Antibody substitutions against a DUF4402 protein

The target was a DUF4402 domain-containing protein from Pseudomonadota.

Target sequence: MKSVVVALIALFTLHLAYNASSATTADISTHNSDQFYDINMEILVSGEITSKPRIILKVGGSGSIELSSDEDNYLIAVQTGSPQIESGEVLVPTSFDFTYETQGEAGKINTRMNLPLGQTVYLGSKTNMDGDVQLNASINVIAEAPKW

Starting Fv (chains H: and L:, each numbered sequentially; target residues carry no prefix): VH: DVQLQESGPSLVKPSQTLSLTCSVTGDSITSGYWSWIRKFPGNRLEYMGYVYDDGDIYYNPSLKSRISITRDTSKNQYYLDLNSVTTEDTATYYCANYFDGYWGQGTLVTVSA VL: DIVLTQSPATLSVTPGNSVSLSCRASQSVDKILHWYQQKSHESPRLLIKYASWKESGIPSRFRGRGRGTRFRLSINSVETEDFGMYFCQQSNINSATFGGGTKLEIK

Co-folded model of the target and the binder:
């Protein structure tokens, strides 16, 4: 299980995270900031992690990834705003659109939230049984885009 | 199964307020973003604004002094008020779900003396 | 504000031929660009979201691509049902704007 899923995750993650020549996320909307959002995610099907996508965005930027496997297709789009400070906590306005097709079924999860840095949010499917699809995500600020 | 329907007057006089209602079925307006968009003669589309899940609102800056978008979650409706209209506000007005791309059928509003 | 420029304004084509519609953004929008089709007397229909993701029920002859500032919608072997207006739209967390549209018409 891990070896096949890990290979697919690594290919998509490395492609998106380190494709600097075609990665518009590194070039998007640098509004007087050299900081980046490091967005780490997990896709779970029936409680089992099937993918760990990662998106690197300039602060206030937006990006999306598509992931495909034999029977599953996922789209994750993330749109961010500038950090806000509330009660000493840094919050990032973040919009998620998680669209999926798995084993002949399609679903969507979309929402906007103000994310505290480093906290994992859990976006669940509409069902709580076998075949449930969930997206876990966390966002952190980093000073420079990861090398490679 | 998500359906949006615009309702309101088809004729408004200059300087009056244009008021429209969007009725939504098949989804709750407390989930997702709900928008107003208009299409001018000549096929130009303009995004007017939207209301977020929690009731926060964004307005197109070009309309900011004249536009108000509100909602009533108990009726699953959201509303457009556009003040001080002129003939340049003649357009087909649509309500739409921001993420899923569901649109109402549109309502033509003519601003004429 | 982000300005989207669509070209050409009008594209005349004989059914069966393939076409490509262009949308250019005044600044990078990454992949946050969507394509809508609007036929006469109908509401716009979302075809493709996030540059390349086809919505359910959209024929395989439609394909989107692009990232950053340059985007294209391709229609292989145009069918008579495809004629109408095509709009690109960008969004970010606080705004959305539309391009001026391309009219696809029968030659």
């Amino acid at each position: 299980m891990k070896s096949v899923v890990v290979a697919l995750i690594a290919l998509f993650t490395l492609h998106l995270a380190y494709n600097a020549s075609s990665a518009t996320t590194a070039d998007i909307s640098t509004h007087n900031s050299d900081q980046f959002y490091d967005i780490n995610m997990e896709i779970l099907v029936s409680g089992e992690i099937t993918s760990k996508p990662r998106i690197i965005l300039k602060v206030g930027g937006s990006g999306s990834i598509e992931l495909s496997s034999d029977e599953d297709n996922y789209l994750i789009a993330v749109q961010t705003g500038s950090p806000q400070i509330e009660s000493g906590e840094v919050l990032v306005p973040t919009s998620f659109d998680f669209t999926y097709e798995t084993q002949g079924e399609a679903g969507k999860i979309n929402t906007r939230m103000n994310l505290p840095l480093g906290q994992t949010v859990y976006l669940g499917s509409k069902t709580n049984m076998d075949g449930d699809v969930q997206l876990n995500a966390s966002i952190n600020v980093i000073a420079e885009a990861p090398k490679w | 199964d998500v359906q949006l329907q615009e309702s309101g007057p088809s004729l408004v006089k200059p300087s009056q307020t244009l008021s429209l209602t969007c009725s939504v079925t098949g989804d709750s307006i407390t989930s997702g973003y709900w928008s107003w968009i208009r299409k001018f003669p000549g096929n130009r589309l303009e995004y007017m604004g939207y209301v977020y899940d929690d009731g926060d609102i964004y307005y197109n800056p070009s309309l900011k002094s004249r536009i108000s978008i509100t909602r009533d979650t108990s009726k699953n409706q959201y509303y457009l008020d556009l003040n001080s209209v002129t003939t340049e506000d003649t357009a087909t007005y649509y309500c739409a779900n921001y993420f899923d791309g569901y649109w109402g059928q549109g309502t033509l509003v003519t601003v004429s003396a | 504000d982000i300005v989207l420029t669509q070209s050409p304004a009008t594209l005349s084509v004989t059914p069966g031929n393939s076409v490509s519609l262009s949308c250019r953004a005044s600044q990078s929008v990454d992949k946050i660009l969507h394509w809508y089709q609007q036929k006469s007397h109908e509401s716009p229909r979302l075809l493709i979201k996030y540059a390349s993701w086809k919505e359910s029920g959209i024929p395989s002859r439609f394909r989107g691509r692009g990232r950053g500032t340059r985007f294209r919608l391709s229609i292989n072997s145009v069918e008579t049902e495809d004629f109408g207006m095509y709009f690109c739209q960008q969004s970010n967390i606080n705004s959305a704007t539309f391009g001026g549209g391309t009219k696809l018409e029968i030659k």

All structures and changes in binding came from computation, not experiment.

1. The first mutant, H:Tyr33 to Ala with L:Ser52 to Val, ranked higher than the starting design. H:Tyr33 had rested against Arg112, whereas alanine made no lasting contact. H:Tyr52 lost its hydrogen bond to that arginine, but H:Asp54 gained a salt bridge to it and H:Asp53 bonded to its backbone, perhaps helped by the vacated space. L:Val52 touched Glu66 where serine had hydrogen-bonded. This became the parent sequence.

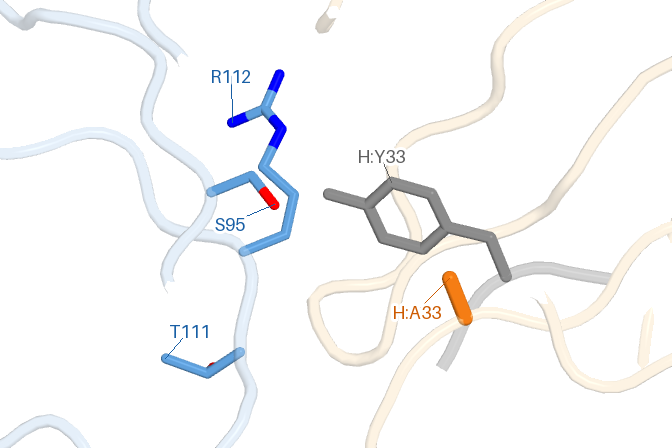
H:Tyr33 to Ala near Ser95, Thr111 and Arg112, with the old side chain gray, the new one orange and target residues blue. Dashes in these pictures mark polar contacts in a single prediction; the text follows the consensus of the predictions, so the two can differ.

2. With H:Ala33 to Trp and L:Ile93 to Phe, predicted affinity decreased. The tryptophan reached Ser95 and Arg112. L:Phe93 kept the isoleucine's contacts with Thr80, Pro93 and Thr94, left Arg112, and formed a backbone hydrogen bond to Gln79 as L:Asn92 lost its own. The added bulk brought no evident benefit here.

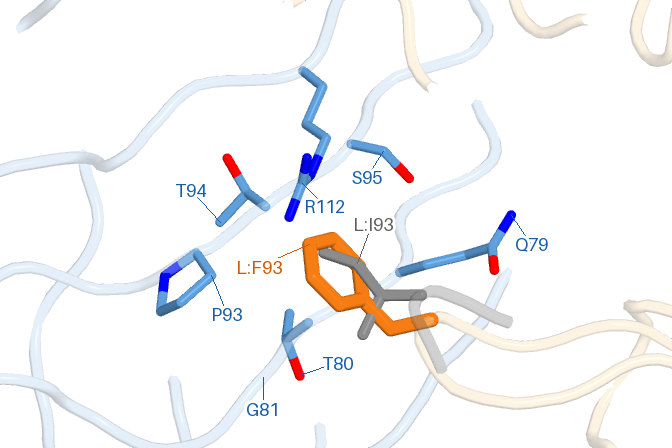
L:Ile93 to Phe beside Gln79, Thr80, Pro93, Thr94 and Ser95.

3. Pairing H:Ala33 to Trp with H:Tyr52 to Phe gave a lower-ranking mutant. H:Phe52 lay against Arg112 as tyrosine had, and the tryptophan again met Ser95 and Arg112. H:Asp53 lost its packing with Thr111 and its bond to the Arg112 backbone, suggesting crowding at this patch.

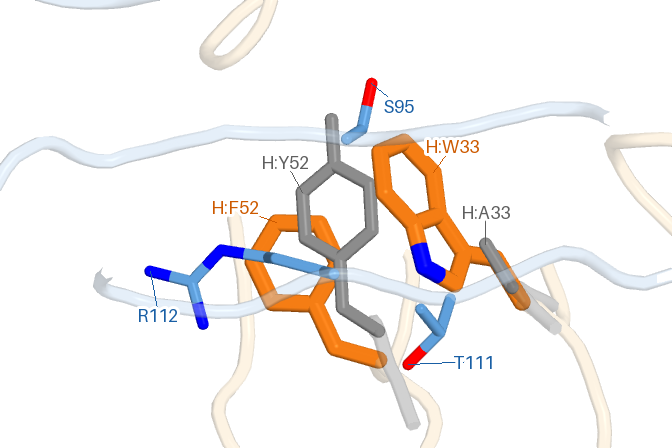
H:Ala33 to Trp and H:Tyr52 to Phe near Ser95, Thr111 and Arg112.

4. Predicted affinity increased with L:Ile32 to Phe and the reversion L:Val52 to Ser. The ring kept isoleucine's contacts with Ser62 and Gln79 and extended over Gly63 and Ala77, small residues that plausibly leave room for a flat aromatic group. L:Ser52 recovered its hydrogen bond to Glu66, and the L:Ser91 backbone gained one to Gln79, although salt bridges to Arg112 and Glu66 disappeared. Both substitutions entered the parent sequence.

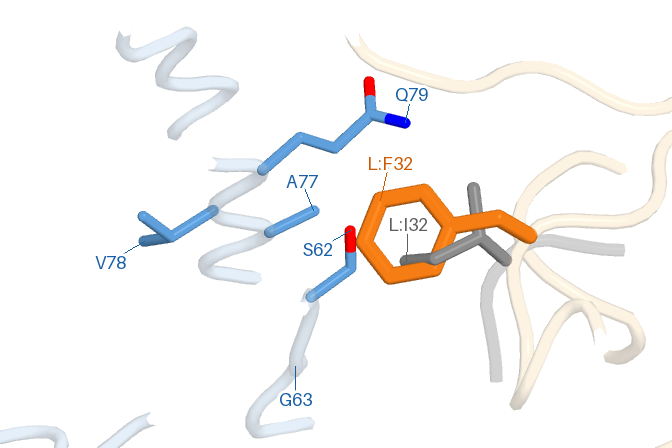
L:Ile32 to Phe among Ser62, Gly63, Ala77, Val78 and Gln79.

5. H:Ala33 to Trp together with H:Asp56 to Gly ranked lower. H:Asp56 had only grazed Asn114, so glycine gave up little directly. Tryptophan settled against Ser95 and Arg112, while H:Phe99 lost Ser95 and Thr111 and H:Asp100 lost its hydrogen bond to Asn110. The two large rings may have competed for the same surface.

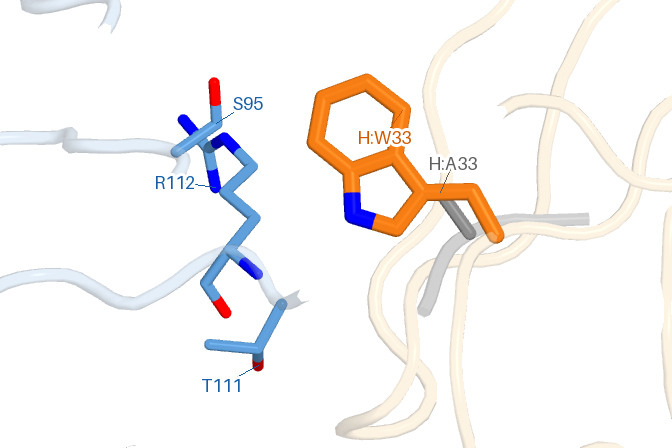
H:Ala33 to Trp beside Ser95, Thr111 and Arg112.

6. A fourfold mutant, H:Ala33 to Trp, H:Tyr52 to Phe, H:Phe99 to Ile and L:Ile93 to Phe, ranked higher. The antibody shifted, and H:Trp33 now covered Ser95, Phe96, Asn110 and Thr111, largely the surface H:Phe99 had occupied; H:Ile99 merely brushed Lys108. H:Phe52 stayed against Arg112 without tyrosine's hydrogen bond, joined by H:Asp54 and H:Asp56, and H:Asp27 paired with Lys126. L:Phe93 exchanged isoleucine's broad packing for a backbone bond to Gln79. Shrinking H:99 probably made room for the tryptophan, though no mutant tested that alone. All four passed into the parent sequence.

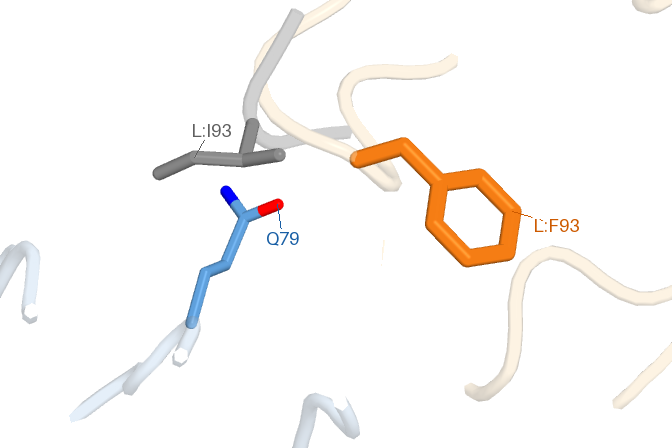
L:Ile93 to Phe near Gln79, with the old binder superposed on the new pose.

7. L:Tyr50 to Phe and L:Asn94 to Gly decreased predicted affinity. Phenylalanine preserved the packing with Leu75, Ala77 and Asp97 but lacked the hydroxyl that had bonded to Asp97. Glycine gave up the asparagine's hydrogen bonds to Gln79 and Ser95. Either polar loss could account for the result.

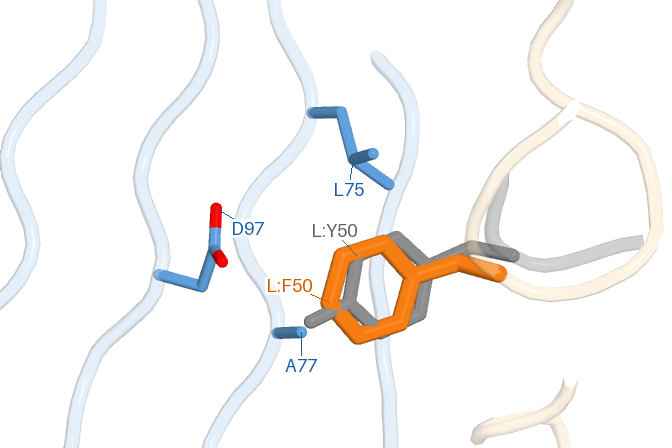
L:Tyr50 to Phe beside Leu75, Ala77 and Asp97.

8. The mutant carrying H:Gly32 to Leu and L:Phe32 to Tyr ranked below the parent sequence. Leucine reached Lys108, Ile109 and Asn110, where glycine had only skimmed Asn110. Tyrosine retained the ring contacts and added hydrogen bonds to the backbones of Gly63 and Val78. These gains did not explain the decline.

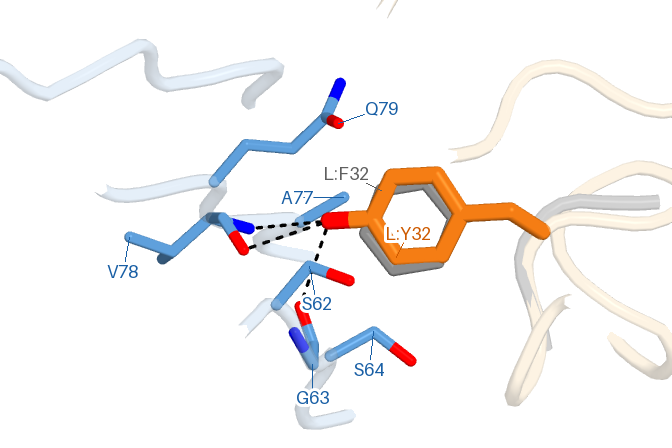
L:Phe32 to Tyr among Ser62, Gly63, Ala77, Val78 and Gln79.

9. Predicted affinity was essentially unchanged by H:Asp100 to Gly with L:Ser56 to Thr. The salt bridge from H:Asp100 to Lys108 vanished, while threonine turned a marginal contact with Glu101 into a hydrogen bond. Either the effects offset each other or neither mattered much. The parent sequence was retained.

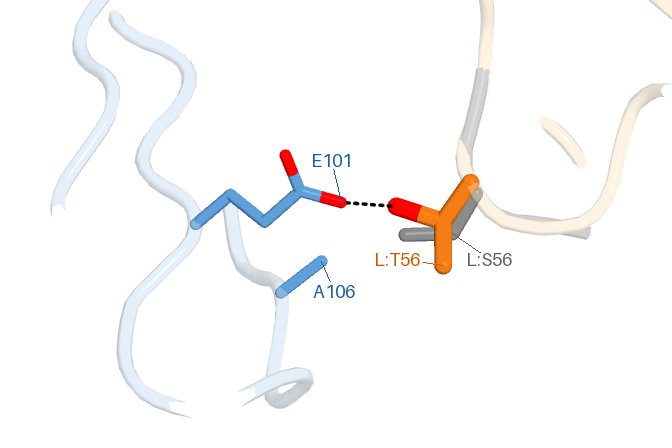
L:Ser56 to Thr near Glu101 and Ala106.

10. H:Gly32 to Pro combined with L:Asn94 to Ser ranked far lower. Proline pressed against Asn110, Thr111 and Arg112, and the neighboring H:Trp33 lost the first two of these, as though displaced. The shorter L:Ser94 kept none of the asparagine's bonds to Gln79 and Ser95, so both chains gave up established contacts.

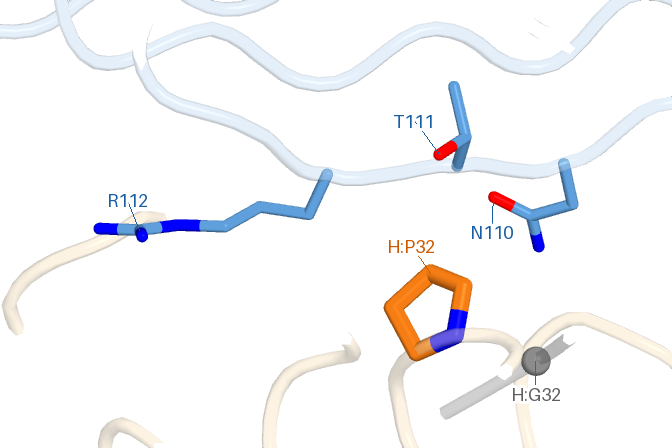
H:Gly32 to Pro by Asn110, Thr111 and Arg112, with the old binder superposed on the new pose.

11. Substituting H:Tyr98 to Glu and L:Asn92 to Leu decreased predicted affinity. Glutamate formed no salt bridge with Lys108, and the backbone bond that H:Tyr98 had made to it was lost. H:Asp100 also lost its salt bridge and came near the like-charged Asp97. Leucine could not reproduce the hydrogen bond from L:Asn92 to Ser62.

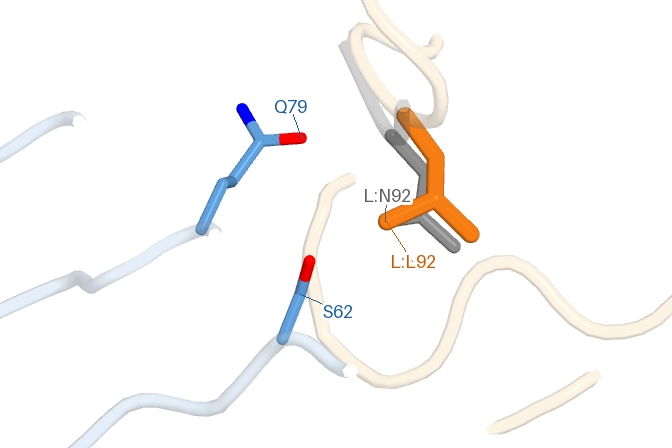
L:Asn92 to Leu near Ser62 and Gln79.

12. H:Asp27 to Leu, H:Phe52 to Met, H:Asp53 to Leu and H:Tyr98 to Gly together ranked lower. In a shifted pose, H:Met52 extended from Arg112 to Met113 and Asn114, and H:Leu53 reached Met113 and Leu123 while bonding to the Arg112 backbone. The Lys126 salt bridge and the H:98 bond to Lys108 were lost, and H:Asp54 and H:Asp56 no longer packed against Arg112. The new hydrophobic contacts apparently did not compensate.

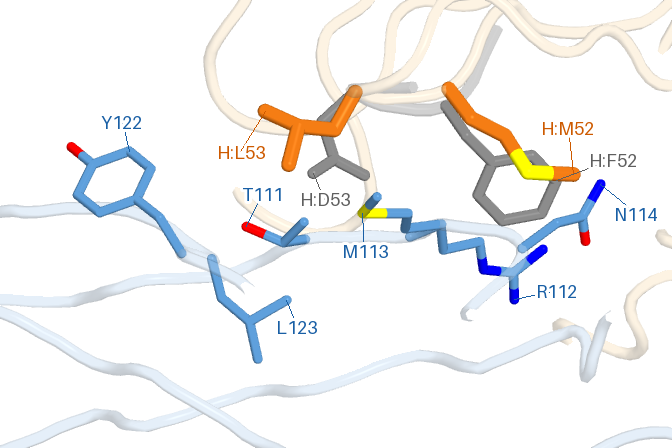
H:Asp53 to Leu and H:Phe52 to Met near Thr111, Arg112, Met113, Asn114 and Leu123, with the old binder superposed on the new pose.

13. Predicted affinity decreased for H:Asp56 to Gly, H:Ile99 to Phe, L:Phe93 to Asp and L:Asn94 to Tyr. Glycine removed a salt bridge to Arg112, while the restored H:Phe99 met Asp97 and Asn110. L:Asp93 and L:Tyr94 both kept backbone bonds to Gln79, and the tyrosine still bonded to Ser95, but L:Ser91 and L:Asn92 lost their bonds to Gln79 and Ser62. No single cause could be separated.

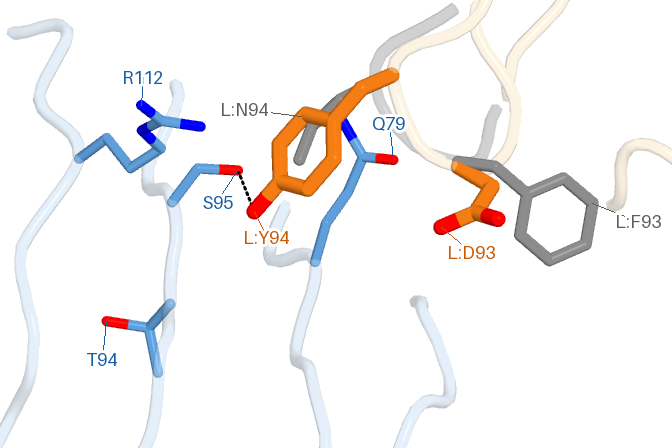
L:Asn94 to Tyr and L:Phe93 to Asp near Gln79, Thr94, Ser95 and Arg112.

14. With H:Trp33 to Thr, H:Asp53 to Ser, L:Lys31 to His and L:Lys49 to Ser, the mutant ranked far lower. The pose moved, and threonine offered only a backbone bond to Asn110 in place of the tryptophan's broad coverage. H:Ser53 kept the bond to the Arg112 backbone but left Thr111. L:Ser49 relieved a like-charge approach to Lys108, yet forfeited contacts with Leu75 and Thr99. Lost packing probably outweighed the new contacts of L:His31 with Gly63 and Ser64.

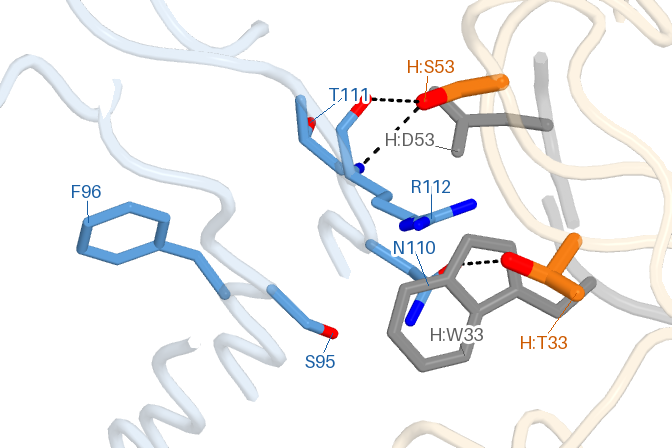
H:Trp33 to Thr and H:Asp53 to Ser near Ser95, Phe96, Asn110, Thr111 and Arg112.

15. H:Gly32 to Ile with H:Asp100 to Leu sharply decreased predicted affinity. Isoleucine, like glycine, hardly reached Asn110. Leucine lay against Lys108 and Asn110 without a salt bridge, the antibody shifted, and H:Tyr98 and L:Asn92 lost their hydrogen bonds. Since mutant 9 had tolerated losing that bridge, added bulk at either position seemed the likelier cause.

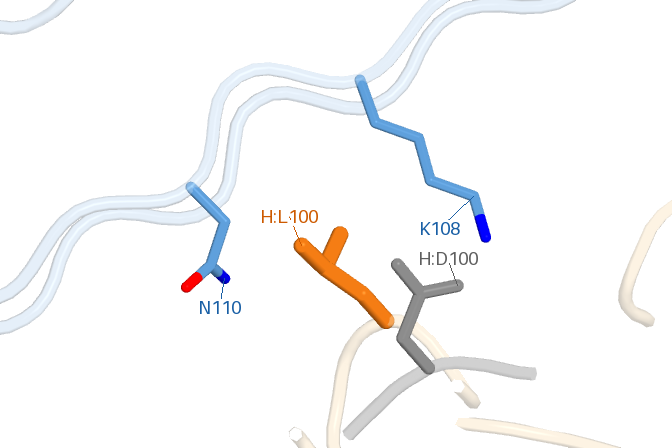
H:Asp100 to Leu by Lys108 and Asn110, with the old binder superposed on the new pose.

Mutant 6 remained the best, ranking far higher than the start, with a confidently predicted interface. It differed from the start by H:Trp33, H:Phe52, H:Ile99, L:Phe32 and L:Phe93.

Final sequence: VH: DVQLQESGPSLVKPSQTLSLTCSVTGDSITSGWWSWIRKFPGNRLEYMGYVFDDGDIYYNPSLKSRISITRDTSKNQYYLDLNSVTTEDTATYYCANYIDGYWGQGTLVTVSA VL: DIVLTQSPATLSVTPGNSVSLSCRASQSVDKFLHWYQQKSHESPRLLIKYASWKESGIPSRFRGRGRGTRFRLSINSVETEDFGMYFCQQSNFNSATFGGGTKLEIK

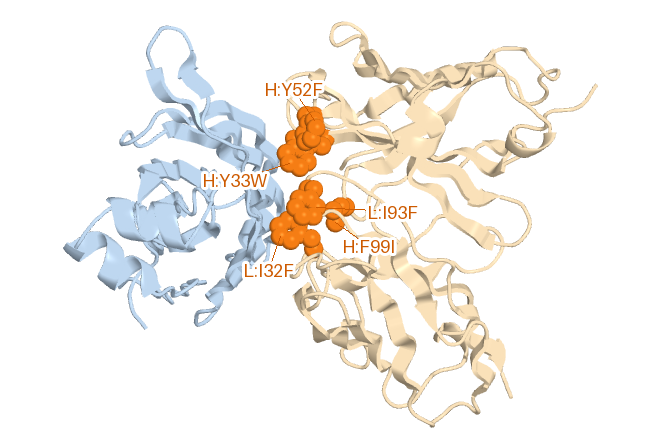
The final complex, with the target pale blue, the binder pale orange and side chains that differ from the start as orange spheres.

The predictions favored aromatic rings across this target's strands: L:Phe32 over Gly63 and Ala77, L:Tyr50 at Leu75 and Asp97, the untested L:Trp53 between Glu66 and Glu101, and H:Trp33 over Ser95 and Asn110, provided H:99 was the smaller isoleucine. Around them they favored polar partners: aspartates and a ring at Arg112, H:Asp27 at Lys126, asparagines at L:92 and L:94 for Ser62, Gln79 and Ser95, and light-chain backbone bonds to Gln79. The salt bridge to Lys108 appeared more negotiable.

They disfavored replacing H:Gly32, H:Tyr98 or L:Asn94, and trading polar partners for leucine, although these substitutions were only tested in combination. Extra contacts did not reliably increase predicted affinity, especially when they displaced existing ones.